Our target was a Campylobacter protein of the PF11367 family, possibly just one domain of it. The site was a patch of strands and neighbouring loops, and the binder was a nanobody of 124 residues.

The target sequence: MQRETIINDLFTLLKPLCENVELFLTPAFERKDLPIIIIKDTDDTIENDAFISISHALSVEIRMITAKYNASNEIIKSVLSALNKYKSKFLKIEQTSLNRESFELYDDEYILSTITLKIYYKSGIWEA

The starting nanobody: EVQLVESGGGLVRAGGSLRLSCAASLRTFSFSSSAMGWFRQDPGKEREFVAAIIISGGITSYPDSVKGRFTISKDNARNAVYLQMNNLKPEDTAVYYCAVNTYKSTRPSRFDYWGQGTQVTVSS

Folding the sequences together gives this model.
């Protein structure tokens, strides 16, 4: 199992939920572009569980930008529903947190919602 | 309690590139809870907004004068922000200031804390 495959699976899973789904970097946006989902892989905790394999605990953030509180509730529910339906023999996905905060861009206020995941998988030694 | 230290200024020819750095020492609030920005000022002119980033979301804002040429970025581990300036023009010559606010805002009037500035000079 490779990190890139996991991220591409998440992209495919979430892409039907809104027009603007991005990888890693938050794009420049205007109010008309909302909602936006950003899938960002971050830290990977690595343990040597066996002579020929490595266990990973990959942290992934699902960031969602909306204009209003009710829209943030709707996109969060849709993402959680999609994640709950995702099944894989090779992955264990754990929701570790949900955070919501406001920010001001130009002259408007927006909401950033972040679901943090921990994804457990195995790879070969010296593989991603 | 808030200290911002700019570096990376200097002399560069028109069309060149320069990268500014700003290291933040934030004792009363966290780097992840802030927005940081870059401003510039020529002698005898008003201070001009150049770029801002809301740290927690990586959300950036630029005026039209620098959009496409300048990029602000962050390094959470170092509590630092950077300004990559490409295709520099003589009119980009100014003292560049790093600034921070706790409102998670890119609005220029929200910035409460300022660095001492670093000189950027773009020659023909």

Residues are numbered sequentially along each chain, without an antibody scheme. Every structure and outcome here came from computer prediction, and none was measured at the bench.

The site offered hydrophobic side chains (Phe29, Ile65, Phe103, Leu105), acidic ones (Glu101, Glu104, Asp107) and basic ones (Lys40, Arg63). At the start, the nanobody's CDR2 lay against the hydrophobic group, while CDR3 ran alongside the strand carrying the target's Glu104. A script chose the mutations, making each candidate from the best design so far, which I'll call the baseline.

We began with Gly58Tyr, in CDR2, where the glycine only grazed the target's Thr26. The predicted effect was neutral. The tyrosine brushed the target's Thr26 and Arg63, so there seemed to be room for a ring but little for it to grip. The baseline stayed as it was.

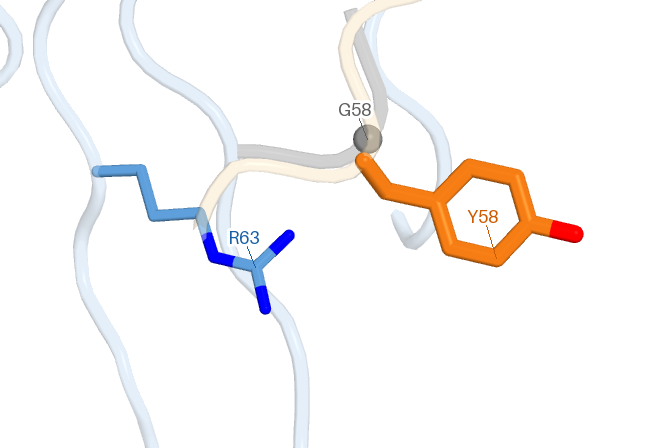
Gly58Tyr is shown with the target's Arg63, with the old side chain gray, the new one orange and target residues blue. In every panel, a dashed line is a polar contact in that particular model; the text goes by what most predictions agree on, which may be fewer bonds.

Next came Ile54Leu + Lys104Met. Both original residues rested on the target's Phe103, and the binder's Lys104, in CDR3, also made a salt bridge to the target's Glu101 and paired backbones with its Glu104. This was a far poorer predicted binder, and it was dropped. No reliable pose emerged. Methionine cannot form a salt bridge and leucine branches differently from isoleucine, so either mutation could have been responsible.

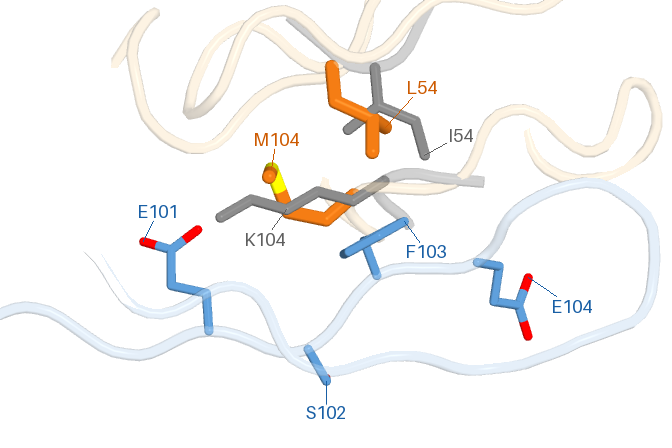
Ile54Leu + Lys104Met is shown with the target's Glu101, Phe103 and Glu104.

Now consider Ser61Gly + Arg107Lys. The binder's Ser61, in CDR2, lightly touched the target's Leu105 and Tyr106, while its Arg107, in CDR3, formed salt bridges with the target's Glu104 and Asp107. The pair was predicted to boost binding and became the baseline. The lysine lay against the target's Glu104 without those bridges, and the glycine's contacts remained faint, but the binder's framework residue Tyr62 gained a backbone hydrogen bond to the target's Tyr106. Perhaps glycine let the backbone settle closer, though neither mutation can take the credit alone.

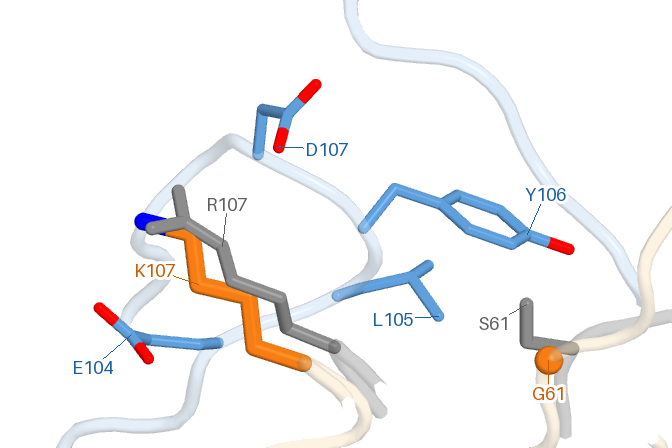
Ser61Gly + Arg107Lys is shown with the target's Glu104, Leu105, Tyr106 and Asp107.

Thr106Tyr replaced a CDR3 threonine that paired backbones with the target's Glu104 and hydrogen-bonded to the backbone of its Tyr106. The predicted effect was strongly negative, and the threonine stayed. The candidate could not be placed with confidence, possibly because a large ring does not fit where the two backbones run so close.

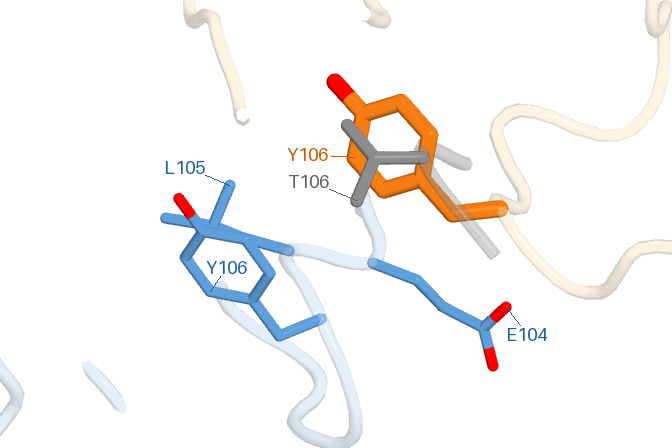
Thr106Tyr, laid onto the baseline's pose, is shown with the target's Glu104, Leu105 and Tyr106.

Ser105Met + Thr106Ser changed that same threonine along with the binder's Ser105, which sat against the target's Glu104 and hydrogen-bonded to it. This was expected to reduce affinity sharply and was set aside. Again there was no dependable pose. Methionine lacks serine's hydroxyl and serine lacks threonine's methyl group, and either loss might have unsettled the loop.

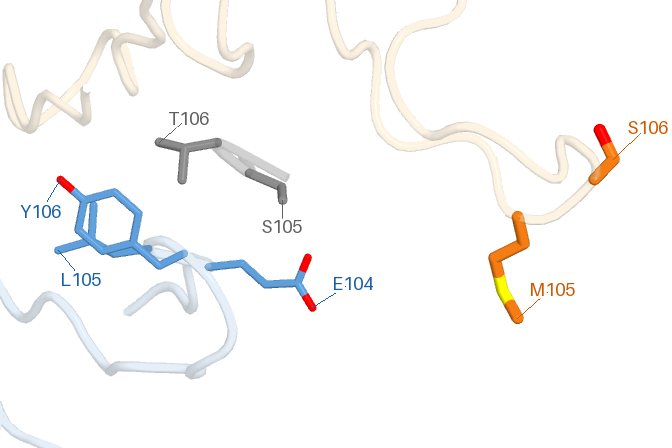
Ser105Met + Thr106Ser, laid onto the baseline's pose, is shown with the target's Glu104, Leu105 and Tyr106.

Back in CDR2, Gly57Ser altered a glycine with a backbone hydrogen bond to the target's Thr26. Predicted binding was essentially unchanged, and so was the baseline. The serine made a backbone hydrogen bond to the target's Arg63 instead, which looked like an even trade.

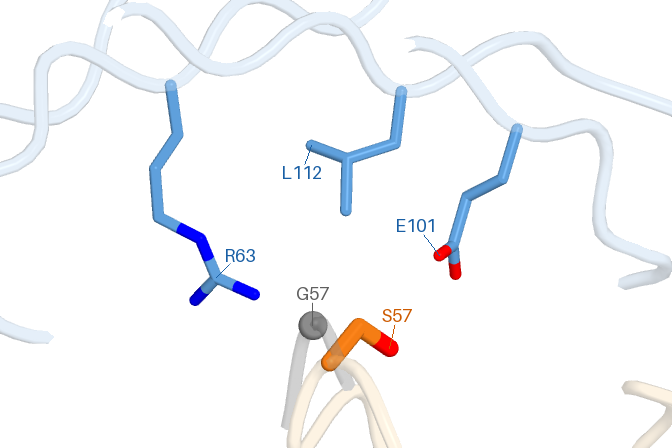
Gly57Ser is shown with the target's Arg63, Glu101 and Leu112.

Ile54Ser concerned the CDR2 isoleucine that leaned on the target's Phe103. It was predicted to diminish binding greatly and was not kept. No convincing complex was modelled. A small polar side chain probably could not cover the aromatic ring as isoleucine had, and this time there was no second mutation to share the blame.

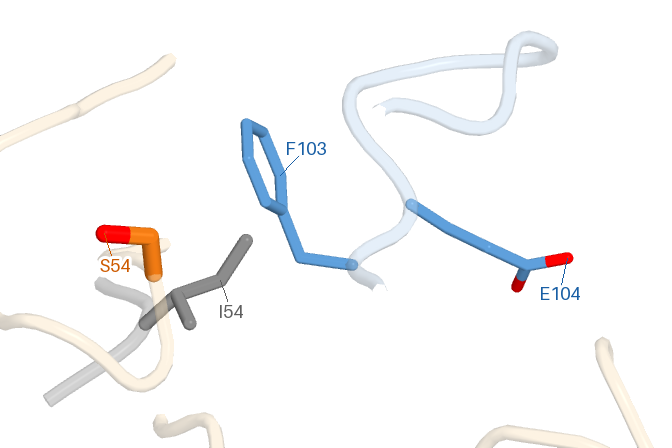
Ile54Ser, laid onto the baseline's pose, is shown with the target's Phe103 and Glu104.

With Gly58Glu we returned to the binder's glycine that skimmed the target's Thr26. This candidate was a better predicted binder and took over as the baseline. The glutamate formed salt bridges with the target's Lys40 and Arg63. Since tyrosine had made no difference here, the gain likely came from complementary charge rather than from simply filling space.

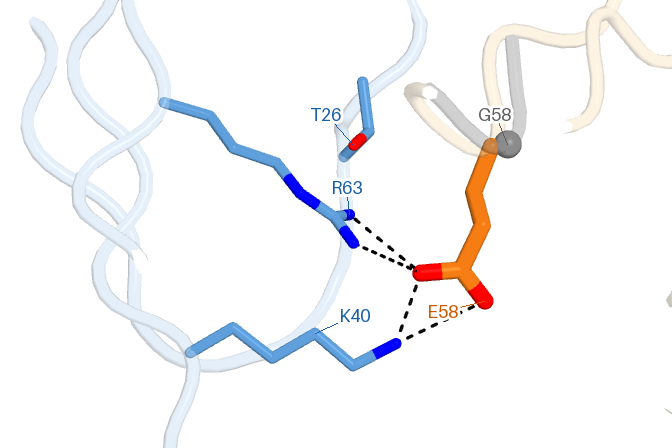
Gly58Glu is shown with the target's Thr26, Lys40 and Arg63.

Ser105Phe + Arg110Asn changed CDR3 residues that both engaged the target's Glu104, the serine through a hydrogen bond and packing, the arginine through a salt bridge. The predicted effect was heavily negative, so the baseline held. The prediction did not settle on a pose. Phenylalanine brings bulk without a hydroxyl and asparagine has no charge, so the acid may have lost its partners, but we cannot apportion the damage.

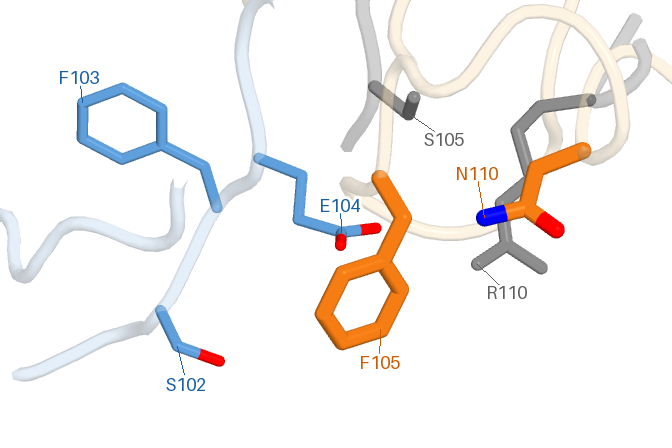
Ser105Phe + Arg110Asn is shown with the target's Ser102, Phe103 and Glu104.

Ile59Val shortened a CDR2 side chain nestled against the target's Ile65, Phe103 and Leu105. Expected affinity stayed about level, and isoleucine was retained. Valine still met the target's Phe103 and Leu105, and touched Phe29 in place of Ile65. That hydrophobic patch apparently accepted either branched side chain.

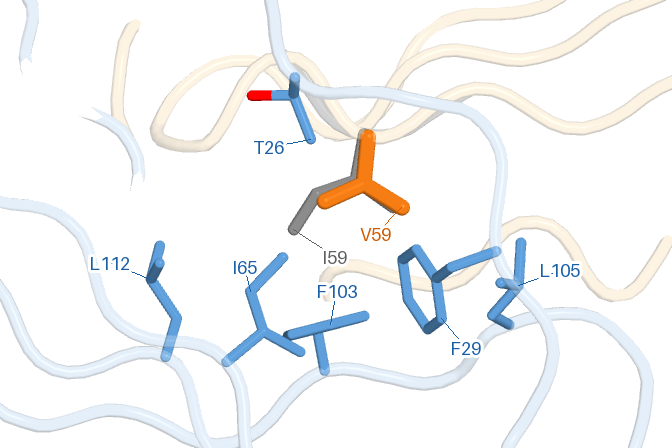
Ile59Val is shown with the target's Phe29, Ile65, Phe103 and Leu105.

Then came Glu58Gly + Lys107Arg, restoring the starting residues at both positions. The binder's glutamate had been bridging to the target's Lys40 and Arg63, and its lysine lay on the target's Glu104. This was a poorer predicted binder and went no further. The arginine regained salt bridges with the target's Glu104 and Asp107 and hydrogen-bonded to the latter's backbone, while the glycine merely grazed Thr26. Those restored contacts apparently did not make up for losing the glutamate.

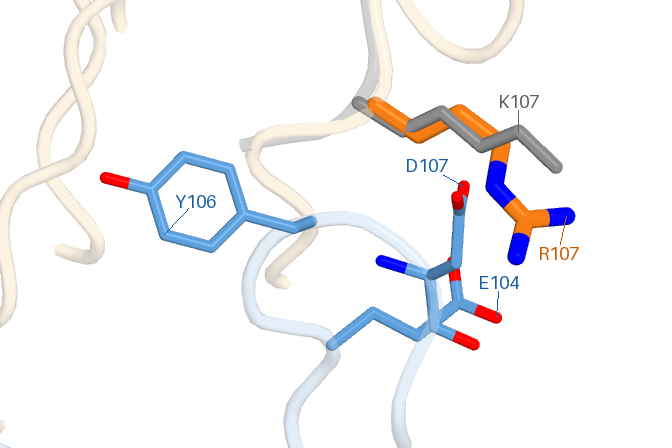
Lys107Arg is shown with the target's Glu104, Tyr106 and Asp107.

Ser105Asn exchanged one polar side chain for another, at the CDR3 serine that hydrogen-bonded to the target's Glu104 and packed against it. It was expected to reduce affinity severely and was discarded. No trustworthy pose was found. Asparagine can donate hydrogen bonds too, so polarity alone seemed insufficient. Like methionine and phenylalanine, it is larger than serine, which suggests a tight space.

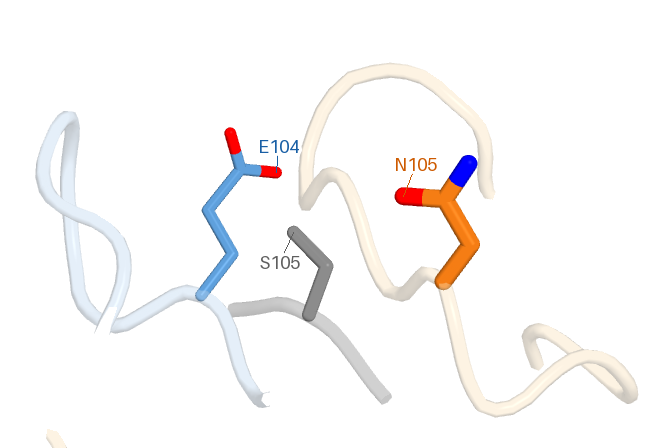
Ser105Asn, laid onto the baseline's pose, is shown with the target's Glu104.

Gly57Ser + Glu58Ser changed the binder's glycine bonded to the target's Thr26 and its glutamate paired with the target's Lys40 and Arg63. The predicted effect was negative, leaving the baseline in place. The binder's Ser57 again made a backbone hydrogen bond to the target's Arg63, but Ser58 found no stable partner. Elsewhere, the binder's Ile59 came away from the target's Ile65 and Leu105, and its Thr106 also left that leucine, although its Lys107 now touched the target's Tyr106. Because Gly57Ser alone had been neutral on an earlier baseline, the missing glutamate was the likelier cause.

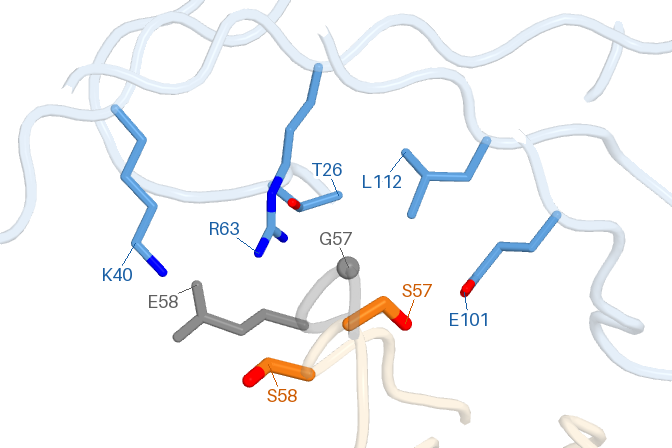
Gly57Ser + Glu58Ser is shown with the target's Thr26, Lys40 and Arg63.

Glu58Arg + Lys107Asp reversed the charges of the binder's glutamate beside the target's Lys40 and Arg63 and its lysine on the target's Glu104. The combination was predicted to diminish binding drastically and was not adopted. It yielded no credible pose. Each new side chain would have faced its own kind of charge, so repulsion at either place, or both, is a plausible explanation.

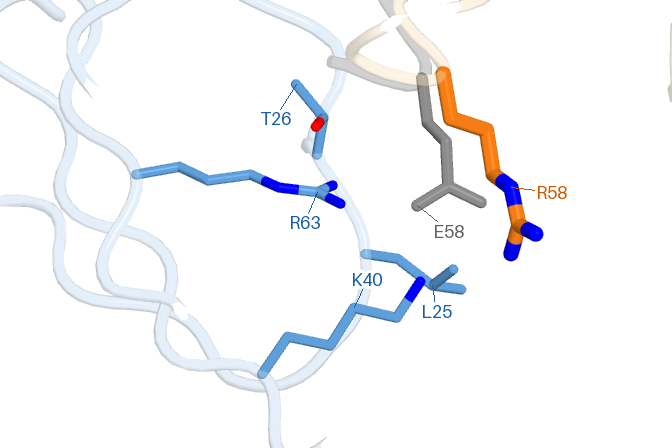
Glu58Arg is shown with the target's Thr26, Lys40 and Arg63.

In Gly61Met + Thr106Lys, the binder's glycine had been in slight contact with the target's Leu105 and Tyr106. Its threonine paired backbones with the target's Glu104, rested on Leu105 and hydrogen-bonded to the backbone of Tyr106. This was a much poorer predicted binder, and the baseline stood. Its placement was uncertain. Either long side chain might have crowded that stretch of the target.

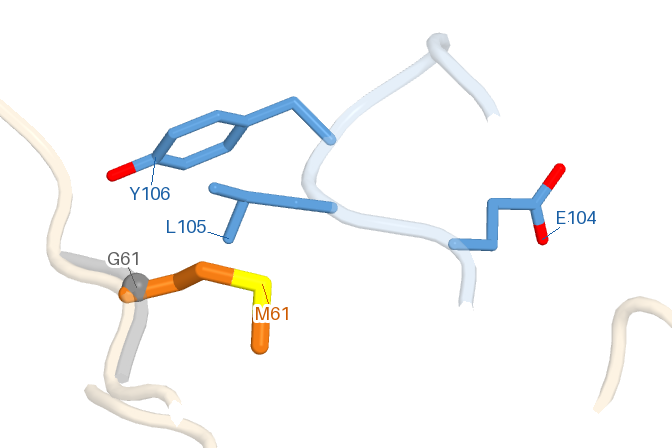
Gly61Met, laid onto the baseline's pose, is shown with the target's Glu104, Leu105 and Tyr106.

The best design overall therefore carried Gly58Glu + Ser61Gly + Arg107Lys. It was a far better predicted binder than the starting nanobody, with moderate confidence in the modelled interface.

Its sequence: EVQLVESGGGLVRAGGSLRLSCAASLRTFSFSSSAMGWFRQDPGKEREFVAAIIISGEITGYPDSVKGRFTISKDNARNAVYLQMNNLKPEDTAVYYCAVNTYKSTKPSRFDYWGQGTQVTVSS

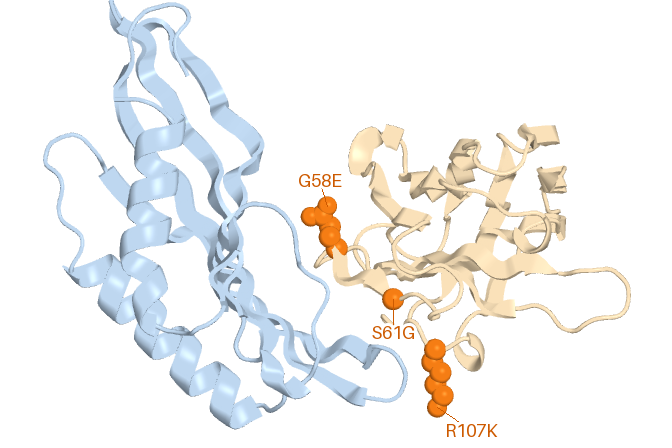
The whole final complex is shown with the target pale blue, the binder pale orange and the side chains that differ from the start as orange spheres.

So what did this target want from a binder? In CDR2, the predictions favored a glutamate at position 58, facing the target's Lys40 and Arg63. They favored hydrophobic cover for the target's Phe103, from isoleucine at binder position 54 and isoleucine or valine at 59. Binder position 57 accepted glycine or serine, and glycine at 61 was favored together with lysine at 107.

In CDR3, the predictions favored keeping the backbone pairing with the target's Glu104, along with the binder's small hydroxyl-bearing Ser105 and Thr106. The best design also kept its Lys104 and Arg110 opposite the target's Glu101 and Glu104, although neither was tested alone.

The changes to avoid, by these predictions, were a small polar residue at binder position 54, larger side chains at 105 or 106, and removing the acid at 58 or reversing the charges at 58 and 107 together.